# Fitting an antibody Fv to a helix and loop surface on a FaeA-like protein

The chemical problem at this site was that greasy and charged groups lay side by side. The target, a FaeA-like family protein from Budviciaceae, offered a short, largely hydrophobic loop among helices bearing acids, bases and tyrosines. A binder had to cover the nonpolar parts while leaving the polar groups with either a partner or access to water.

Target sequence: MINNNKTGEKVTKGAMITEEILDTLIEQCAARYAMVKEKVSLSGDISDETLRLIGPTTNDIAEICVINVYQARYYLLKLMEEGRVLKTGVKKGYPLHWWLIGAEK

Starting Fv: VH: EVQLVQSGAEVKKPGASVKVSCKASGYTFTRHAMHWVRQAPGQGLEWIGYIMPLNGRTTYRRKFQGRVTMTADTSTSTVYMELSSLRSEDTAVYYCARHVVYESQISLDYWGQGTLVTVSS VL: DVQVTQSPSSLSASVGDRVTITCRSSQSDLDIPLPQFLSWYLHKPGKAPQLLIYESSKRASGVPDRFSGSGSGTDFTLTISSLQPEDFATYYCQQSNDNPWTFGQGTKVEIK

Structure prediction before any mutation:
Amino acid sequence: MINNNKTGEKVTKGAMITEEILDTLIEQCAARYAMVKEKVSLSGDISDETLRLIGPTTNDIAEICVINVYQARYYLLKLMEEGRVLKTGVKKGYPLHWWLIGAEK
Amino acid sequence: EVQLVQSGAEVKKPGASVKVSCKASGYTFTRHAMHWVRQAPGQGLEWIGYIMPLNGRTTYRRKFQGRVTMTADTSTSTVYMELSSLRSEDTAVYYCARHVVYESQISLDYWGQGTLVTVSS
Amino acid sequence: DVQVTQSPSSLSASVGDRVTITCRSSQSDLDIPLPQFLSWYLHKPGKAPQLLIYESSKRASGVPDRFSGSGSGTDFTLTISSLQPEDFATYYCQQSNDNPWTFGQGTKVEIK
Repeated sequence: MINNNKTGEKVTKGAMITEEILDTLIEQCAARYAMVKEKVSLSGDISDETLRLIGPTTNDIAEICVINVYQARYYLLKLMEEGRVLKTGVKKGYPLHWWLIGAEK
Repeated sequence: EVQLVQSGAEVKKPGASVKVSCKASGYTFTRHAMHWVRQAPGQGLEWIGYIMPLNGRTTYRRKFQGRVTMTADTSTSTVYMELSSLRSEDTAVYYCARHVVYESQISLDYWGQGTLVTVSS
Repeated sequence: DVQVTQSPSSLSASVGDRVTITCRSSQSDLDIPLPQFLSWYLHKPGKAPQLLIYESSKRASGVPDRFSGSGSGTDFTLTISSLQPEDFATYYCQQSNDNPWTFGQGTKVEIK
């Protein structure tokens, strides 16, 4: 499938998936923060414990973006390398949770 | 239990439009995308596209782009697929199917009973 | 788009036979090295398709253990170890690695 942006430039499937993940994180993080903003720190100090309570999981992102978990994890890790998202640390039996940096503002 | 119940059979003339509904129950409607798949007589299954009810986002197979519109009504847990400018080649049984991510992979785990759309003059 | 090709398009078999259906998936144009997987469906006329196998080899709930899936890379196989009367149907594979989520053209298993 070949897609073009507003300028007519070719957009890769990877770029389209990344943009959809970001849009989803914007929406999900805003909604989830709104549910708990009276009880969490206002700074960028979202703990792993808090993130496991409110952050969307990799599976949540995969379901909403209609992609598989391998794709979701791959692009989320790329976004984390770029400084755009946070993730929980590894904890046995628990999925990774993700958060868009700055969403709590 | 998960159920997908589709609207009844339709007979249409070339050039008309058809709108097929798929009512979901037994799960959280907004957590799963809904796909549409059709089977023309003597043919295999053909994927048409999906809608994600949570946000209304759609993706359509290129051959249907511009002729298909999918919508979701979260208040009734119903998705709709409208196909316009019908041709005889659009005669098929149309299925809705629920998207699920099993561990790491996408599957269509529950299907509607199918809706026959016949296009004839 | 990812192309999915099934083989054979049809076959005749008797109850008790071992049946093997293959599916080949072309590579995605995504820029990432991901493992490829398929799902398998059973479809009888007048009924909705039924998921048999997901993630290439895992049986869906309620699917008998005579159904098995295997494969990796681009080549995948569905095996029915001992065909039963209720298994005469058309079988479809579907790739789940890249949009559009394409199906194979189907394999019709007929009673001999």

All structures and binding outcomes here were computational estimates, and none was measured. Numbering runs sequentially along each chain, without an antibody scheme. Heavy-chain and light-chain residues belong to the binder. Each candidate was made from, and compared with, the best design so far, called the template.

## The target loop and the heavy-chain residues around it

The first candidate carried heavy-chain H99E, replacing a CDR-H3 histidine that rested against target Val66. Predicted affinity fell sharply. The variant could not be placed reliably on the target, so its contacts were unknown. A carboxylate beside a valine, with target Glu63 nearby, may have been costly to take out of water.

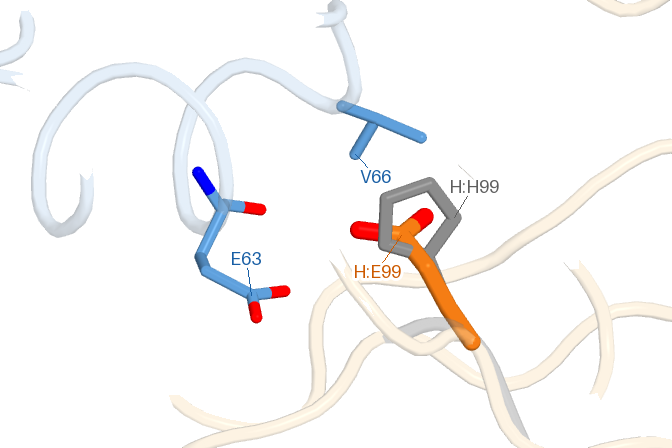
Heavy-chain H99E is laid onto the template's pose near target Glu63 and Val66, with the old side chain gray, the new one orange and target residues blue. Dashes in these pictures mark polar contacts in a single prediction; the text goes by what most predictions agree on, which may be fewer bonds.

Heavy-chain I106V trimmed a CDR-H3 isoleucine that lay against target Ile67 and Asn68. The calculation favored the swap, and this candidate became the template. Valine kept the contact with Asn68 but gave up Ile67. Perhaps the shorter side chain let the two loops settle together with less crowding.

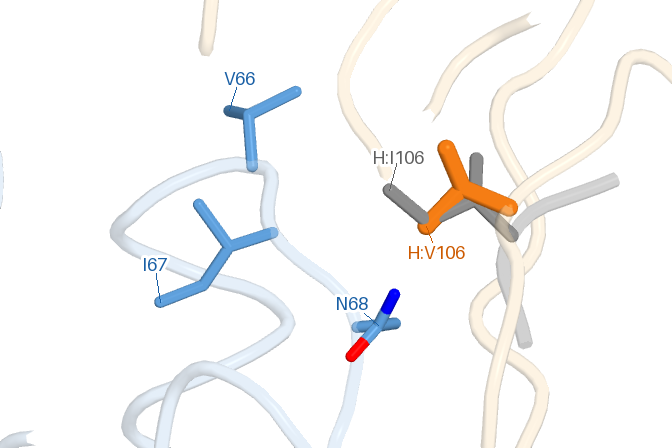
Heavy-chain I106V is shown with target Val66, Ile67 and Asn68.

In CDR-H2, heavy-chain Y50W enlarged an aromatic ring that covered target Val66. Computed binding stayed about level, so the template kept tyrosine. Tryptophan still covered Val66, suggesting that either ring could serve. Elsewhere, light-chain Asn97 gained a backbone hydrogen bond to target Asn68 and light-chain Asp98 a hydrogen bond to target Gln71, while heavy-chain Arg31 came close to the like-charged target Arg32.

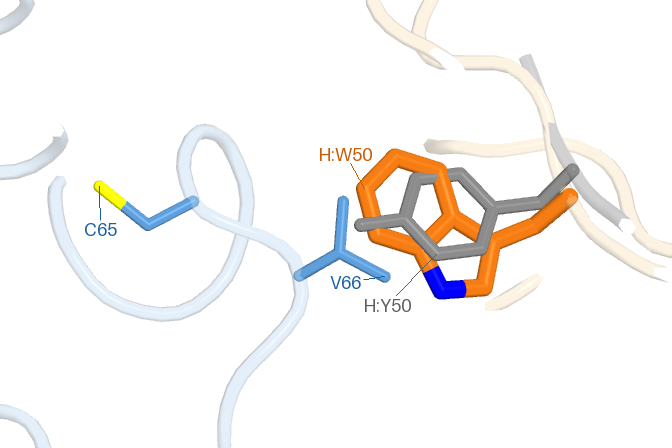
Heavy-chain Y50W appears beside target Cys65 and Val66.

Heavy-chain N55P changed a CDR-H2 asparagine that only grazed target Glu27 and Ile64. It was strongly disfavored by the calculation, and no dependable binding pose emerged. Such slight contacts hardly explained the loss. More likely, proline's restricted backbone and missing amide hydrogen disturbed the turn that presented the neighboring side chains.

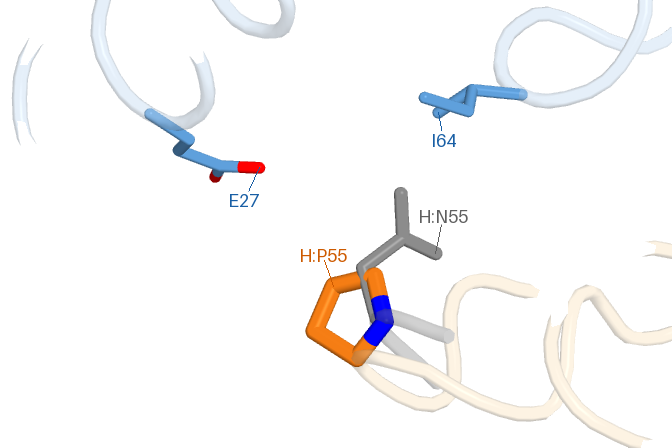
Heavy-chain N55P is overlaid on the template's pose, with target Glu27 and Ile64.

## CDR-H3 and CDR-L1 around target Tyr70

Heavy-chain E103V replaced a CDR-H3 glutamate whose backbone hydrogen-bonded to the backbone of target Val69 and Tyr70. It also leaned on Val69 and formed a salt bridge with target Arg73. Computed binding went down. Valine held no lasting contact with the target, and light-chain Asp98 lost its packing against target Lys13, although light-chain Asn97 gained a backbone hydrogen bond to target Asn68. A side chain that branches so near the backbone may have suited the pairing poorly.

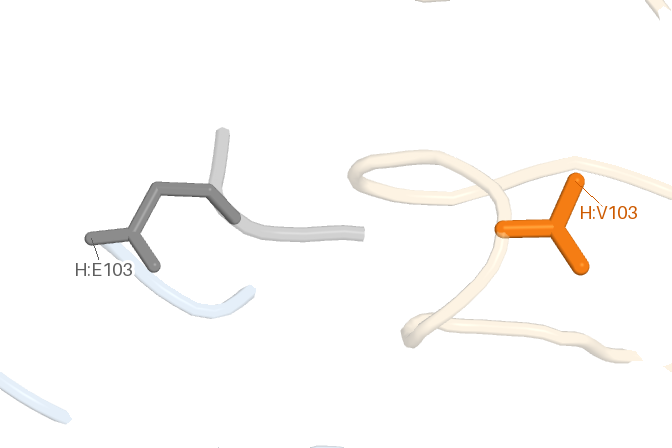
Heavy-chain E103V is shown with the old binder laid onto the new pose and no target residue near enough to draw.

The next swap, heavy-chain V106Y, put an aromatic ring where valine touched target Asn68. It was predicted to destabilize the complex severely, and the binder's placement became uncertain. Since valine had also outranked isoleucine, limited room was the simplest reading of this position.

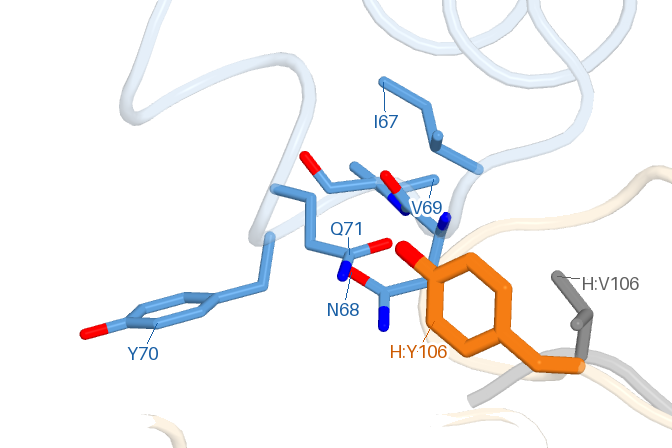
Heavy-chain V106Y is laid onto the template's pose among target Ile67, Asn68, Val69, Tyr70 and Gln71.

Light-chain L34I moved the branch point of a CDR-L1 leucine that sat against target Tyr70 and Gln71. Predicted affinity was essentially unchanged, and leucine stayed. Isoleucine reached the same two residues, while heavy-chain Val101 picked up a contact with target Asn59. This patch apparently accepted either aliphatic shape.

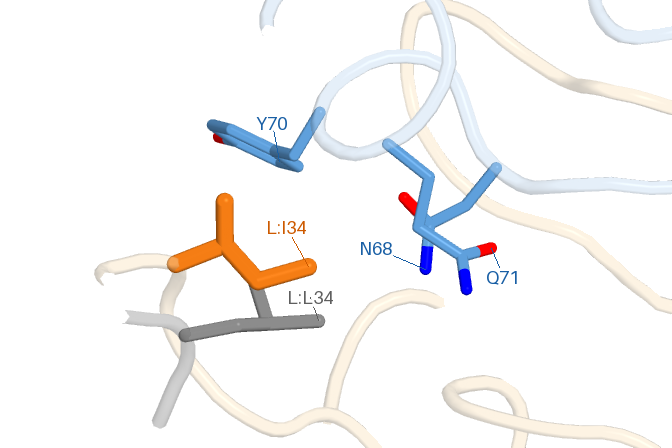
Light-chain L34I is shown with target Asn68, Tyr70 and Gln71.

## The side chains facing target Val66

Heavy-chain H99S put a small hydroxyl side chain in place of the histidine ring lying on target Val66. Computed binding dropped steeply, and the template was kept. With no trustworthy pose to inspect, the contacts could not explain why.

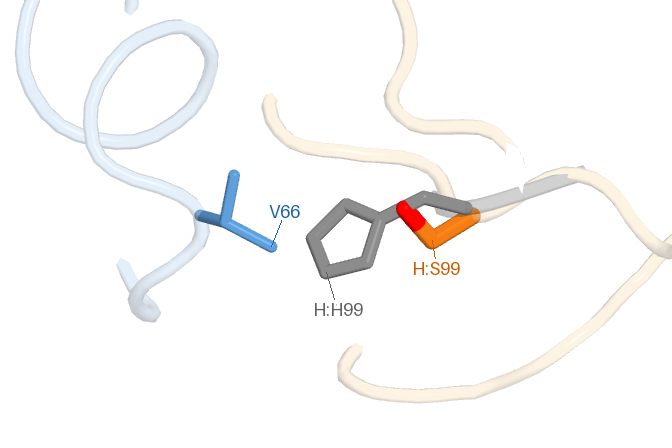
Heavy-chain H99S is overlaid on the template's pose beside target Val66.

Heavy-chain Y50I exchanged the tyrosine against the same target valine for a branched aliphatic residue. The swap was expected to hurt badly, and it gave no reliable pose. Tryptophan had been tolerated here, so the position probably needed the reach and flat face of a ring, which hydrophobicity alone could not supply.

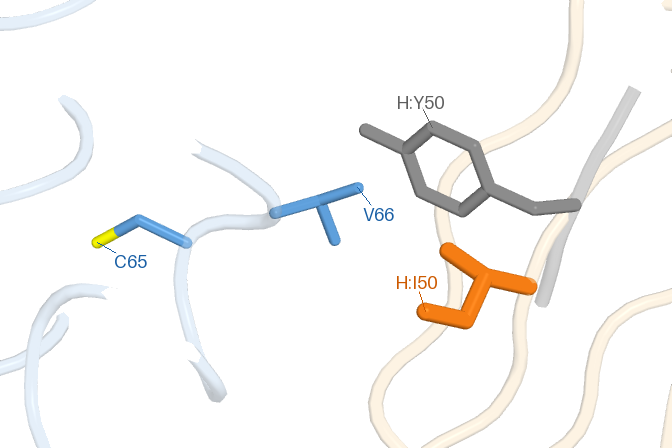
Heavy-chain Y50I appears with target Cys65 and Val66.

## The base of CDR-L1 and the length of CDR-H3

Light-chain F37S removed a phenylalanine that had touched target Tyr70 in the starting design but had no consistent target contact in the current template. Predicted affinity rose, and the swap was carried forward with heavy-chain I106V. Serine made no consistent contact either, so the contacts did not account for the gain. An indirect effect, such as extra room for neighboring binder loops, was possible.

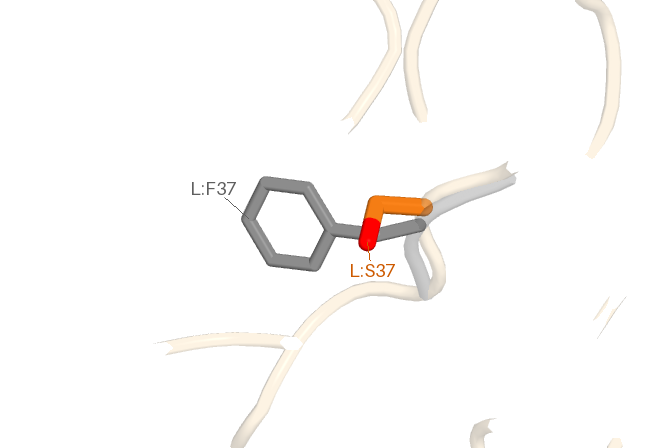
Light-chain F37S is shown with no target residue close enough to draw.

Heavy-chain E103L replaced the glutamate that now both packed against and paired backbones with target Val69 and Tyr70, while bridging to target Arg73. The calculation disfavored it heavily. Leucine merely brushed target Asn59 and Val69. Heavy-chain Tyr102 and Ser104 lost their backbone hydrogen bonds to target Val69 and Asn68, respectively, and heavy-chain Val106 came off target Ile67. Gains at heavy-chain Val101 and light-chain Ile32 and Leu34 did not compensate. Leucine branches farther out than valine, so their shared nonpolar character looked a likelier cause of the lost pairing than branching alone.

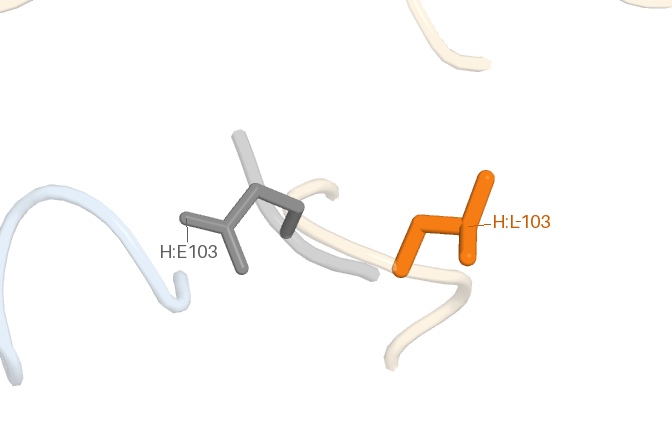
Heavy-chain E103L is shown with the old binder laid onto the new pose and no target residue within drawing range.

Heavy-chain Q105S shortened a CDR-H3 glutamine in glancing contact with target Asn68. It was expected neither to help nor to hurt, and was not kept. Serine touched Asn68 just as lightly, and heavy-chain Arg57 lost a contact with target Glu20. The glutamine's extra length seemed to contribute little.

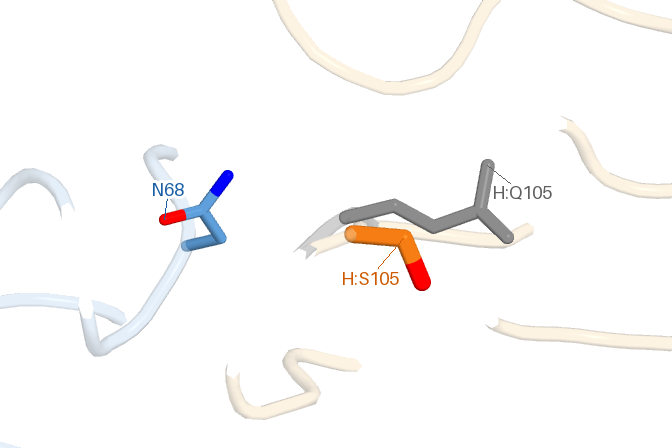
Heavy-chain Q105S appears next to target Asn68.

Heavy-chain H99S was then tried on the current template, where histidine still rested on target Val66. This time it was predicted to stabilize the complex, and the candidate became the template. Serine only skimmed target Glu63 and Val66, but heavy-chain Val106 now reached Val66. Heavy-chain Val101 gained a backbone hydrogen bond to Glu63 while losing contact with target Asn68, and light-chain Ile32 met target Tyr75.

The only sequence difference from the earlier serine candidate was light-chain F37S, so the predicted effect of one swap depended on the other. Possibly CDR-H3 could settle into the space vacated by histidine only once the phenylalanine was gone.

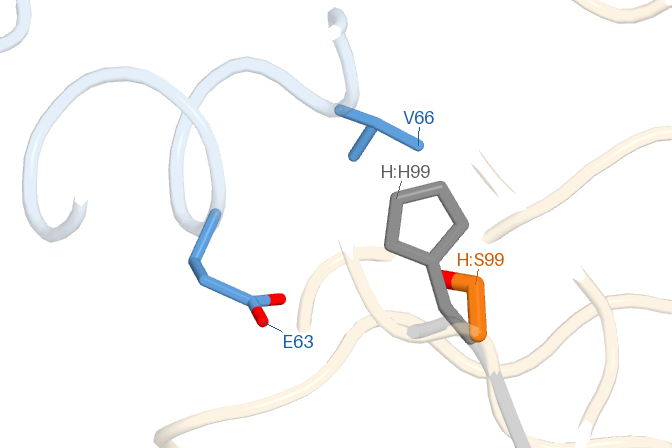
Heavy-chain H99S is shown with target Glu63 and Val66.

## The helices on either side of the target loop

Heavy-chain L54Q put an amide in place of a CDR-H2 leucine nestled against target Ile64. Computed binding went down by a wide margin. Glutamine found no stable partner, heavy-chain Val101 lost its hydrogen bond to target Glu63, and heavy-chain Glu103 lost its packing against target Tyr70. The leucine probably provided a hydrophobic anchor that also helped seat CDR-H3.

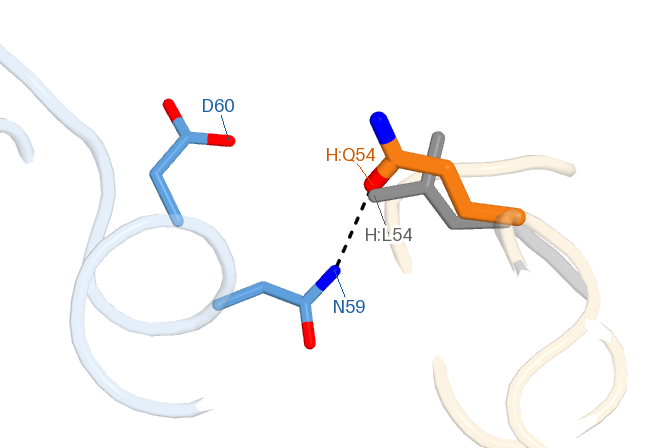
Heavy-chain L54Q is shown near target Asn59 and Asp60, with the old binder laid onto the new pose.

Heavy-chain V101Y enlarged a valine that fitted against target Ala62 and Glu63 and made a backbone hydrogen bond to the latter. Predicted affinity plunged, and the model gave no convincing pose. With the backbone held so close to the helix, there was probably no room for tyrosine.

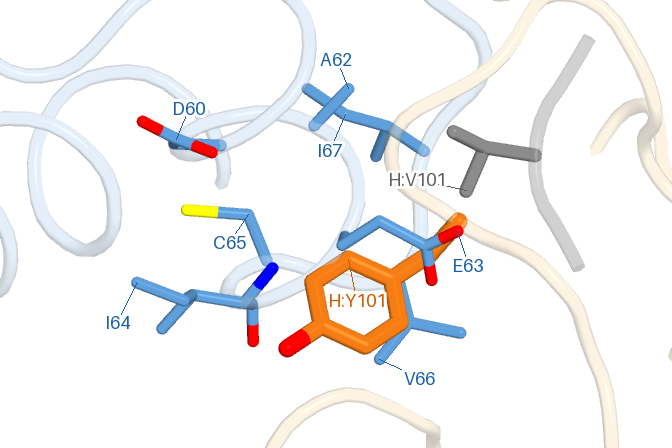
Heavy-chain V101Y is laid onto the template's pose near target Asp60 and Ala62 through Ile67.

Heavy-chain E103R reversed the charge of the glutamate that bridged to target Arg73, lay against target Tyr70 and paired with the backbone of target Val69 and Tyr70. Computed binding hardly moved, so glutamate stayed. Arginine lost the salt bridge but preserved the backbone bonds and the packing. New contacts joined heavy-chain Val101 to target Asn68, heavy-chain Ser104 to target Tyr70, and light-chain Asp29 to target Lys13. Set beside valine and leucine, this suggested that a long, polar side chain compatible with the backbone pairing mattered more than the sign of its charge.

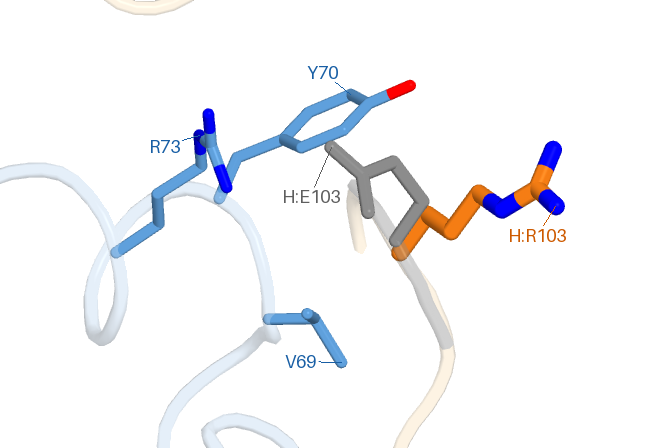
Heavy-chain E103R appears with target Val69, Tyr70 and Arg73.

## The whole interface

The best design combined heavy-chain H99S and I106V with light-chain F37S. Its predicted binding was far better than that of the start, and its interface was modelled with confidence.

Final Fv: VH: EVQLVQSGAEVKKPGASVKVSCKASGYTFTRHAMHWVRQAPGQGLEWIGYIMPLNGRTTYRRKFQGRVTMTADTSTSTVYMELSSLRSEDTAVYYCARSVVYESQVSLDYWGQGTLVTVSS VL: DVQVTQSPSSLSASVGDRVTITCRSSQSDLDIPLPQSLSWYLHKPGKAPQLLIYESSKRASGVPDRFSGSGSGTDFTLTISSLQPEDFATYYCQQSNDNPWTFGQGTKVEIK

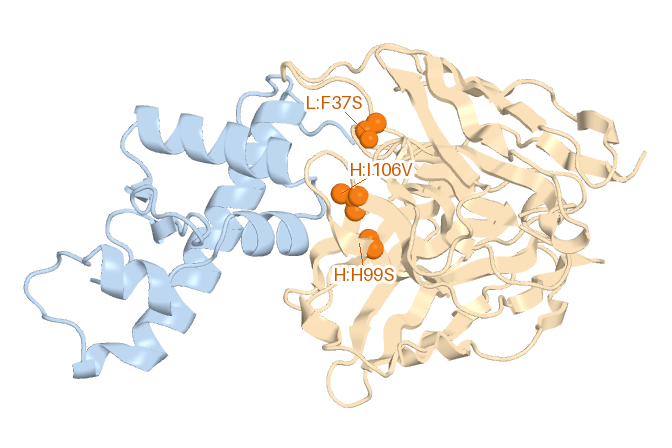
The whole final complex shows the target in pale blue and the binder in pale orange, with side chains that differ from the start as orange spheres.

The predictions favored a nonpolar cover over target Ile64 and Val66. Heavy-chain Met52 and Leu54 covered the first, and heavy-chain Ala33, Tyr50 and Val106 the second. Beside this patch, heavy-chain residues 102 to 104 made backbone hydrogen bonds along target Asn68 to Tyr70, and light-chain Ile32, Pro33 and Leu34 lay on the tyrosine-rich helix. Salt bridges joined heavy-chain Arg57 to target Asp23 and Glu27, and light-chain Asp98 to target Lys13, though no swap tested them.

On the heavy chain, the calculation preferred an aromatic ring at 50, hydrophobic leucine at 54, compact valines at 101 and 106, and a long charged residue of either sign at 103. It disfavored proline at 55, glutamine at 54, tyrosine at 101 or 106, valine or leucine at 103 and, in the starting design, glutamate at 99. Serine at heavy-chain 99 was favored only alongside serine at light-chain 37, so those two positions were best judged together.